# Designing a minibinder for UPF0102 protein SAMN02910406_01654

The target is UPF0102 protein SAMN02910406_01654 from Oscillospiraceae.

Target sequence: MQKKQNSRDIGEDYVCGYLRENGYEILERNFTVRGGEIDIIASQGNKIAFVEVKTRKVGALTTGESAITYTKKQRLIKTARVYLSKKNIKAFCRFDVAVVHHDGGKVVFFKYYRSAFDASSK

Starting binder: EGKPYIVDEPSKDILFNLYMAEVYQQLRENLEKLYGKKKALKKFEELAKMSDEEVIEESKKIAEKAKKQ

The predicted pose of the binder on its target:
């Protein structure tokens, strides 16, 4: 546990560095409520990005389904609403996806998907 | 910079982006199955330079090959 940086931490650390290089401040990591989690919440001015980090270790087996993706989206939106309400924030919001593949602790593939900002997500 | 857009269906942007993450994950897994880790790393790097739509199409072709294995 304490001796290693797990796959999730590798991806999230890389993405946080990317966001900071692009002028974002990291507000939260692993913001969790019942039924949902947001990996990174970052801001730049009056803009807030809710970032999902999809990390894969080269050589690992994974599975995914389209229905799972839709459920994930609904959970992201719900969790983001809780965050905004809790902090009493009015900002332009967007949901970003970062794809990180790593091998031996090094990032070998990175792609960042920016969505349009959505103040209401409805 | 581009001004934020409120898209009529912002969930499509989120869904597409989540889908692309799945596409890259499956592409790497299938390339590894077909060619082994070393060759898959190189092939993935080359394929990932294509547009998202082209990557989706190639991923489908690669998945079909891997399914036959």
């Amino acid at each position: 546990m304490q001796k290693k940086q797990n796959s999730r931490d590798i991806g999230e650390d890389y993405v946080c560095g990317y966001l900071r290089e692009n002028g974002y401040e990291i507000l939260e990591r692993n913001f969790t409520v019942r039924g949902g989690e947001i990996d990174i919440i970052a801001s730049q001015g009056n803009k807030i990005a809710f970032v999902e980090v999809k990390t894969r270790k080269v050589g690992a087996l994974t599975t995914g389904e389209s229905a799972i993706t839709y459920t994930k989206k609904q959970r992201l939106i719900k969790t983001a609403r809780v965050y905004l309400s809790k902090k009493n924030i009015k900002a332009f919001c967007r949901f970003d996806v970062a794809v990180v593949h790593h091998d031996g602790g090094k990032v070998v593939f990175f792609k960042y998907y920016r969505s349009a900002f959505d103040a209401s997500s409805k | 910079e581009g001004k934020p857009y409120i898209v009529d269906e912002p969930s499509k942007d989120i869904l597409f982006n989540l889908y692309m993450a799945e596409v890259y994950q499956q592409l790497r897994e299938n390339l590894e199955k077909l060619y082994g880790k070393k060759k898959a790393l190189k092939k993935f790097e080359e394929l990932a330079k294509m547009s998202d739509e082209e990557v989706i199409e190639e991923s489908k072709k690669i998945a079909e090959k891997a399914k036959k294995q």

All structures and binding outcomes here are predictions, with no experimental measurements behind them.

## A21V/R28N/D52M

Problem: In binder helix 1, Ala21 rests on target Lys54, and Arg28 on target Val58 and His101. In helix 3, Asp52 forms a salt bridge with target Lys111 and a hydrogen bond with Tyr113. How does A21V/R28N/D52M affect predicted affinity?

Solution: It falls sharply, so the starting binder remains the current lead. No reliable pose emerges. Losing Asp52's polar bonds may contribute, but the three changes cannot be separated.

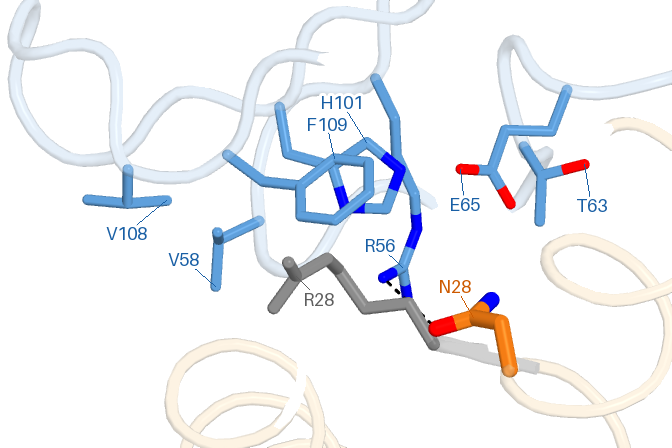
R28N near target Arg56, Val58 and His101, with the old side chain gray, the new one orange and target residues blue. In every panel, a dashed line is a polar contact in that particular model; the description keeps to bonds found in a majority of the models.

## S11G/L18F/M20W/D52N

Problem: In binder helix 1, Ser11 grazes target Lys73, Leu18 nestles among target Thr69, Lys72, Lys73 and Val97, and Met20 meets target Tyr113, as Asp52 does. Is S11G/L18F/M20W/D52N likely to strengthen binding?

Solution: No, predicted binding is far weaker, and the binder cannot be placed with confidence. The aromatic rings may crowd the interface, glycine may loosen the helix, and asparagine cannot form a salt bridge.

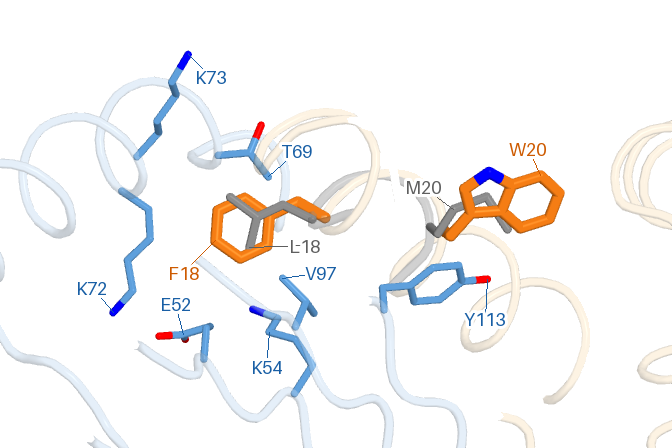
L18F and M20W near target Thr69, Lys73, Val97 and Tyr113.

## P10E/Q25A/Q26E/M50L

Problem: In binder helix 1, Gln25 touches target Arg56 and hydrogen-bonds to target Thr62, which binder Gln26 brushes. Binder Pro10 and loop residue Met50 lack lasting contacts. What is the net effect of P10E/Q25A/Q26E/M50L?

Solution: A net gain in predicted binding makes this the current lead. Glu10 grazes target Arg114 and Ala116, Ala25 and Glu26 make only light contact, and Leu50 makes none. These contacts do not explain the gain, though a steadier helix might.

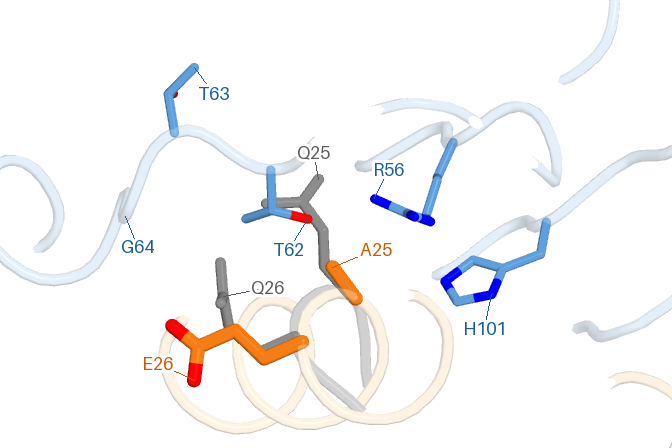
Q25A and Q26E near target Arg56, Thr62 and His101.

## Y5F/R28S/E45L

Problem: Binder loop residue Tyr5 shares a backbone hydrogen bond with target Phe110. Arg28 bonds to target His101 but sits near the like-charged target Arg56, while Glu45 in helix 2 has no steady partner. Does Y5F/R28S/E45L make the binder stick better?

Solution: Yes, predicted binding improves, and this becomes the current lead. Ser28 hydrogen-bonds to target Arg56, Leu45 covers target Phe109, and Phe5 disengages. Relieved repulsion and added hydrophobic contact may both help.

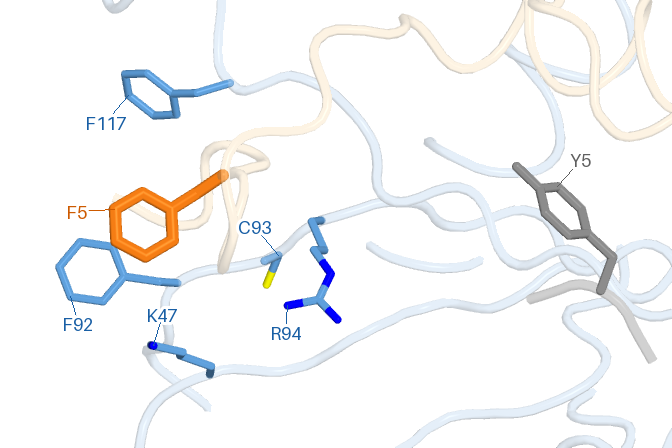
Y5F near target Phe92, Arg94 and Phe117, with the old binder overlaid on the new pose.

## I14V/K37Y/D52F

Problem: Binder Ile14, in helix 1, lies against target Lys73 and Phe95. Lys37, in helix 2, meets target Val58, and Asp52 holds target Lys111 and Tyr113. Does I14V/K37Y/D52F lose affinity?

Solution: Yes, much predicted affinity is lost. Val14 keeps the same neighbors and Tyr37 adds target Gly59, but Phe52 merely leans on target Tyr113. Its missing polar bonds are a plausible cause.

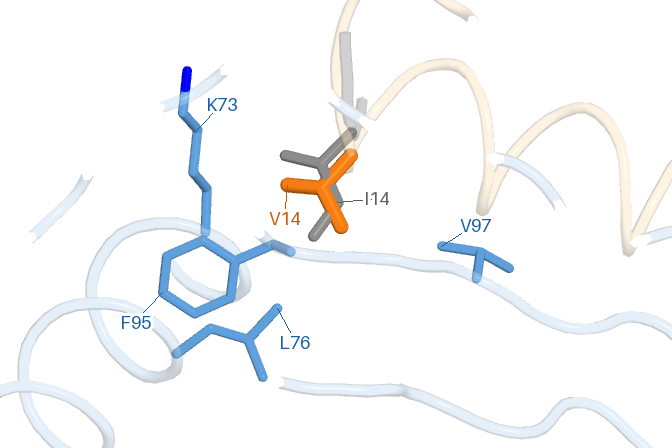
I14V near target Lys73, Leu76, Phe95 and Val97.

## K3W/D8Y/E29W/L45M

Problem: Binder loop residue Lys3 is free. In helix 1, Asp8 pairs with target Arg114, and Glu29 bonds to the side chain and backbone of target Thr62. Leu45 covers target Phe109. How does predicted affinity respond to K3W/D8Y/E29W/L45M?

Solution: It falls. In a shifted pose, Trp3 meets target Arg81, Tyr8 meets target Phe95, Trp29 bonds to target Leu61's backbone, and Met45 keeps its partner. These contacts apparently fail to replace those of the two acidic side chains.

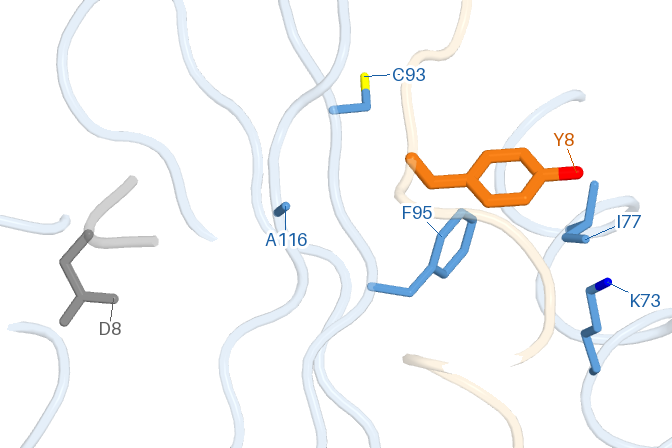
D8Y near target Ile77 and Phe95, with the old binder overlaid on the new pose.

## K12R/A25L/L45M

Problem: In binder helix 1, Lys12 brushes target Ser115, and Ala25 brushes target Arg56, Thr62 and His101. Leu45 rests on target Phe109. Is K12R/A25L/L45M likely to strengthen binding?

Solution: No, it is predicted to weaken it. Arg12 has no steady contact, Met45 retains target Phe109, and Leu25 presses on target Arg56. Position 25 may prefer a small residue, although L45M, shared with the previous variant, could also be responsible.

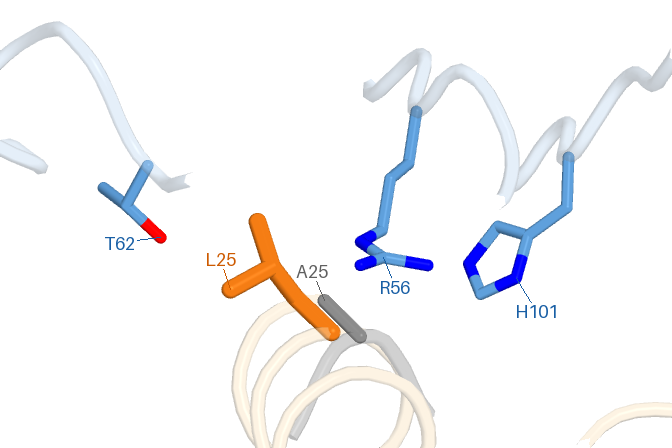
A25L near target Arg56, Thr62 and His101.

## P4K/L15D/F44L

Problem: Binder loop residue Pro4 is unengaged. Leu15, in helix 1, touches target Thr69 and Lys73, and Phe44, in helix 2, touches target His101 and Phe109. What is the net effect of P4K/L15D/F44L?

Solution: Essentially none is predicted, and the current lead stays. Lys4 is free, Leu44 keeps only target Phe109, and Asp15 forms a salt bridge with target Lys73, perhaps offsetting the lost packing.

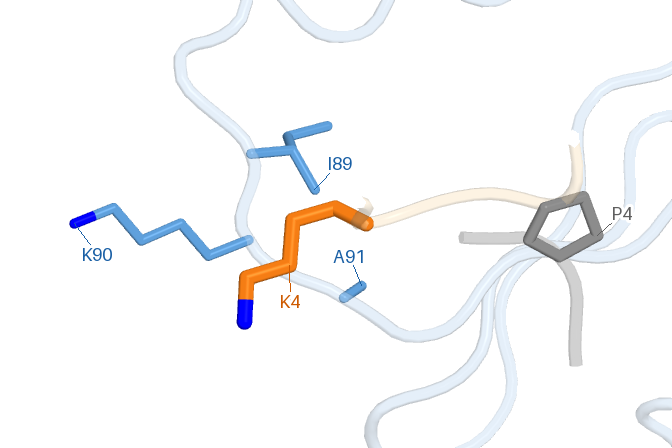
P4K near target Ile89, Lys90 and Ala91, with the old binder overlaid on the new pose.

## E22D/E32F/K37E/L41W

Problem: In binder helix 1, Glu22 skims target Ser66 and Ala67, while Glu32 pairs with target Arg56 and bonds to Gly59's backbone. In helix 2, Lys37 and Leu41 meet target Val58 and Val108, respectively. Does E22D/E32F/K37E/L41W make the binder stick better?

Solution: No, predicted binding is much worse. Phe32 and Trp41 both reach target Val58, Asp22 grazes target Thr69, and Glu37 loses contact. Target Arg56 loses its bonds to binder positions 28 and 32, which probably outweighs the aromatic packing.

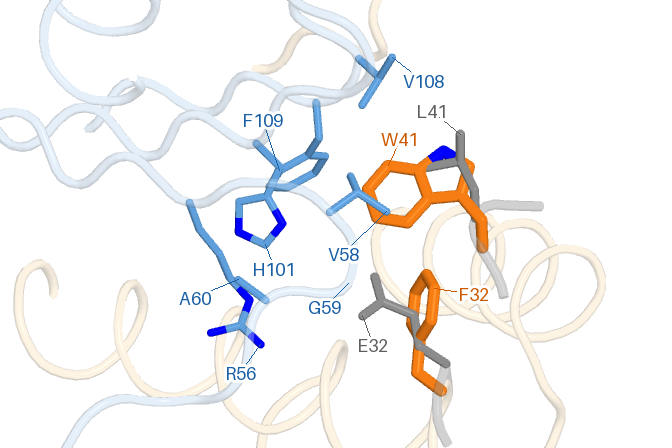
E32F and L41W near target Arg56, Val58 and Phe109.

## D8E/L15Q/K37R

Problem: Binder Asp8 pairs with target Arg114, Leu15 touches target Thr69 and Lys73, and Lys37 touches target Val58. Does D8E/L15Q/K37R lose affinity?

Solution: No, predicted affinity is roughly preserved, and the current lead stays. Glu8 hydrogen-bonds to target Tyr18, while Gln15 and Arg37 keep the old neighbors and add target Tyr70 and Gly59. These sites seem to accept polar side chains of similar reach.

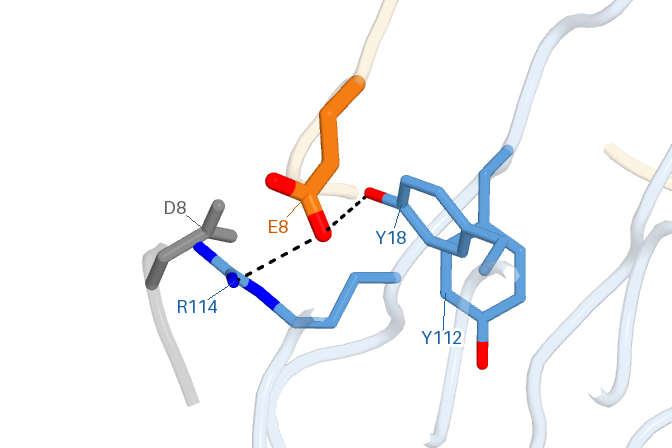
D8E near target Tyr18 and Arg114, with the old binder overlaid on the new pose.

## E1Q/K12E/L18D

Problem: The binder's terminal Glu1 is free, Lys12 grazes target Ser115, and Leu18 sits against target Thr69, Lys72 and Val97. What does E1Q/K12E/L18D do to predicted affinity?

Solution: It falls. The pose shifts, with Gln1 and Glu12 unengaged. Asp18 pairs with target Lys54 and bonds to Ile68's backbone, but lies near target Glu52. Repulsion and lost hydrophobic packing likely cost more than these bonds return.

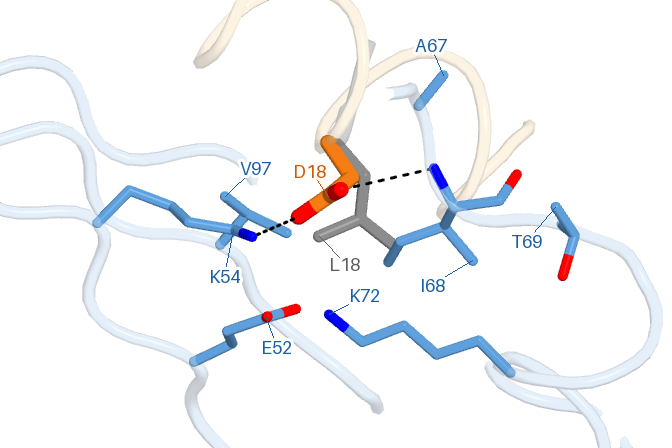
L18D near target Glu52, Lys54, Ile68 and Val97.

## E10T/E29W/F44Y

Problem: Binder Glu10 skims target Arg114 through Ala116, Glu29 hydrogen-bonds to target Thr62, and Phe44 lies on target His101 and Phe109. Is E10T/E29W/F44Y likely to strengthen binding?

Solution: No, it is predicted to weaken it greatly. Thr10 contacts target Arg114, and Tyr44 adds a hydrogen bond to target His101. Trp29 touches target Leu61 and Thr62 without glutamate's hydrogen bonds. Both E29W variants fare poorly, suggesting those bonds matter.

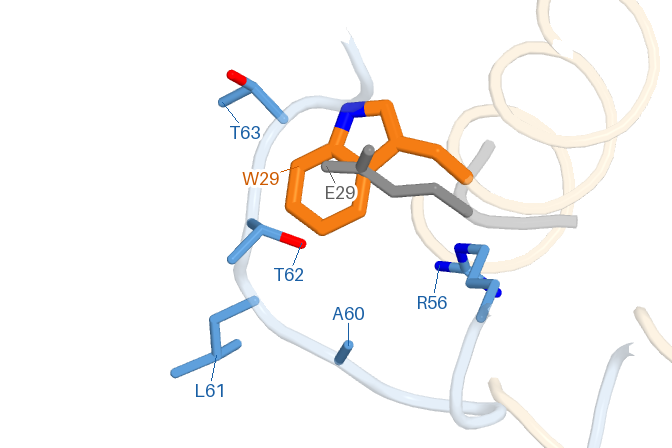
E29W near target Leu61, Thr62 and Thr63.

## K3N/V7S/S11E

Problem: Binder loop residues Lys3 and Val7 have no lasting partners, and Ser11 only brushes target Ala116. What is the net effect of K3N/V7S/S11E?

Solution: A net gain is predicted, and this becomes the current lead. Asn3 hydrogen-bonds to target Arg81, Glu11 forms a salt bridge with target Lys73, and Ser7 stays free. The pose shifts, parting Asp8 from target Arg114 but settling Phe5 against target Ile77, Arg81 and Phe95. The polar bonds and the newly seated ring probably both contribute.

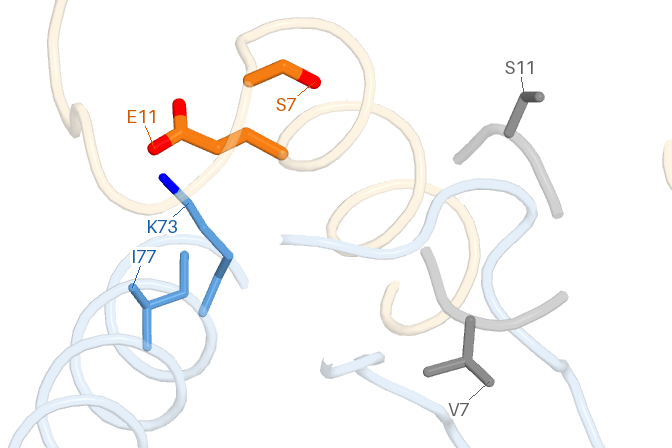
S11E and V7S with target Lys73 and Ile77, the old binder overlaid on the new pose.

## F5L/M20L/E26D

Problem: Binder Phe5 occupies a patch including target Ile77, Leu84 and Phe95. Met20 touches target Tyr113, and Glu26 skims target Ser66. Does F5L/M20L/E26D make the binder stick better?

Solution: No, predicted binding stays roughly where it was, and the current lead is kept. Leu5 meets target Ile77, Ala80, Arg81 and Phe117, Leu20 retains target Tyr113, and Asp26 grazes target Thr62. Leucine seems an adequate hydrophobic substitute at both packing sites.

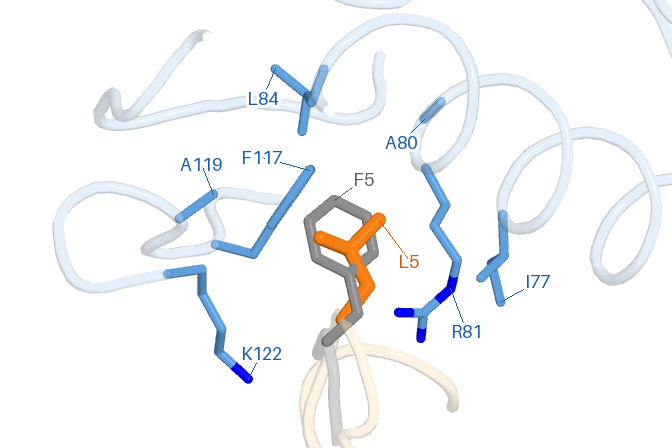
F5L near target Ile77, Arg81, Leu84 and Phe117.

## I14G/Y24S/E32S

Problem: Along binder helix 1, Ile14 contacts target Lys73, Ile77 and Phe95. Tyr24 lies among target Val99, Phe109 and Tyr113 and hydrogen-bonds to Lys111. Glu32 holds target Arg56 and Gly59. Does I14G/Y24S/E32S lose affinity?

Solution: Yes, predicted affinity drops steeply, leaving no trustworthy pose. Shrinking three well-connected side chains probably removes support all along the helix, though their separate costs are unknown.

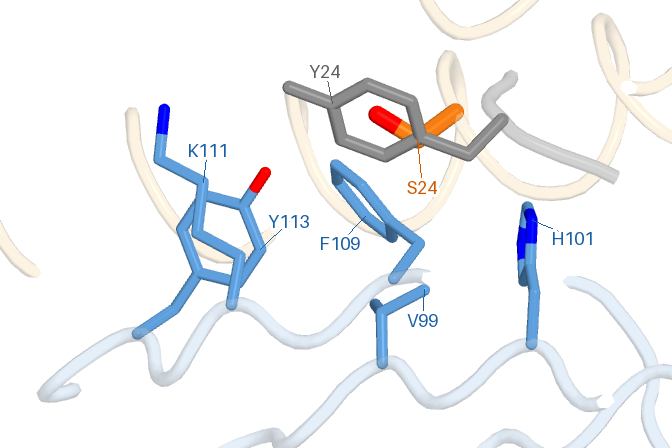
Y24S near target Val99, Phe109, Lys111 and Tyr113.

## F5M/L15F/Y24N/D52N

Problem: Binder Phe5 fills its hydrophobic patch, Leu15 touches target Thr69, Tyr70 and Lys73, and Tyr24 and Asp52 both engage target Lys111 and Tyr113. How does F5M/L15F/Y24N/D52N affect predicted affinity?

Solution: It falls. Met5 only grazes target Leu84, Phe15 loses target Lys73, Asn24 has just a hydrogen bond to target Tyr113, and Asn52 scarcely reaches its partners. Lost ring packing and the missing salt bridge are likely causes.

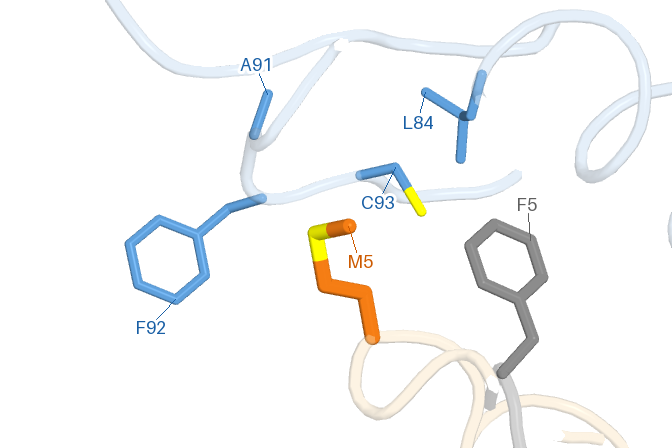
F5M near target Leu84 and Cys93, with the old binder overlaid on the new pose.

## N3K/S28Y/E29P/F44L

Problem: Binder Asn3, Ser28 and Glu29 hydrogen-bond to target Arg81, Arg56 and Thr62, respectively, and Phe44 touches target His101 and Phe109. Is N3K/S28Y/E29P/F44L likely to strengthen binding?

Solution: No, weaker binding is predicted. Lys3 disengages, Tyr28 rests on target Val58, Pro29 only brushes target Thr62, and Leu44 keeps target Phe109. Glu32 also loses its salt bridge to target Arg56. The broken polar network probably matters, and proline may distort the helix.

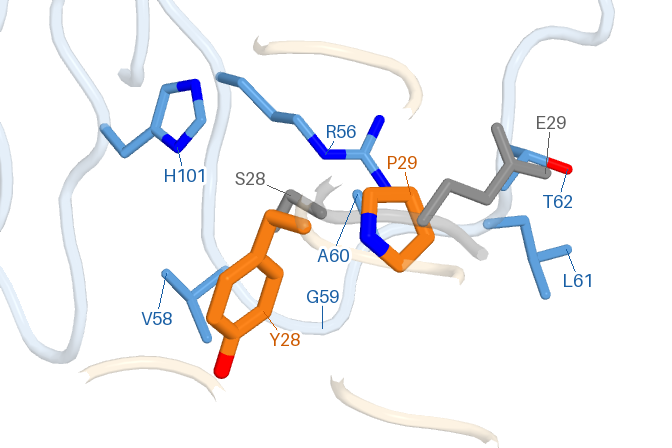
E29P and S28Y near target Arg56, Val58 and Thr62.

## What this target wants from a binder

The best design carries P10E/Q25A/Q26E/M50L, Y5F/R28S/E45L and K3N/V7S/S11E. It is predicted to bind far better than the starting binder, with a confidently modelled interface.

Final binder: EGNPFISDEEEKDILFNLYMAEVYAELSENLEKLYGKKKALKKFLELAKLSDEEVIEESKKIAEKAKKQ

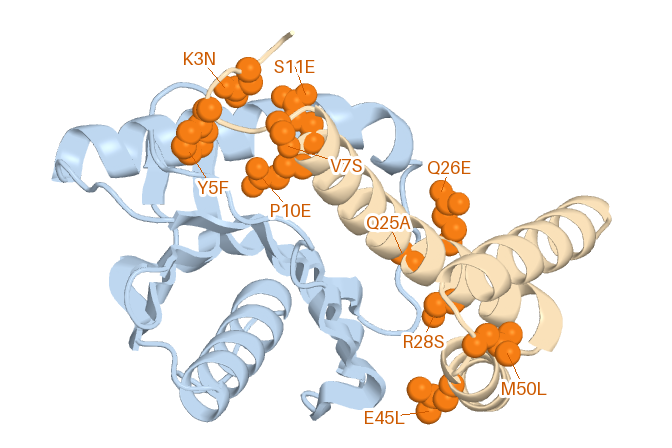
The final complex, with the target pale blue, the binder pale orange and side chains that differ from the start as orange spheres.

Because every variant combines changes, preferences at single positions are inferences. The predictions favor hydrophobic binder residues along the interface: phenylalanine or leucine at position 5 against target Ile77, Ile14 against target Phe95, Leu18 against target Val97, and Tyr24, Phe44 and Leu45 around target Phe109.

They also favor acidic binder residues facing positive charges, with Glu11, Glu32 and Asp52 meeting target Lys73, Arg56 and Lys111. Binder Asn3, Ser28 and Glu29 add hydrogen bonds to target Arg81, Arg56 and Thr62. Alanine appears to suit position 25, while position 15 tolerates polar residues.

The predictions argue against replacing the acids at binder positions 29, 32 and 52, shrinking Ile14 or Tyr24, putting an acid or a ring at 18, or placing positive charge beside target Arg56. Variants that trade these acids for aromatic bulk all lose predicted affinity, even when they make new contacts.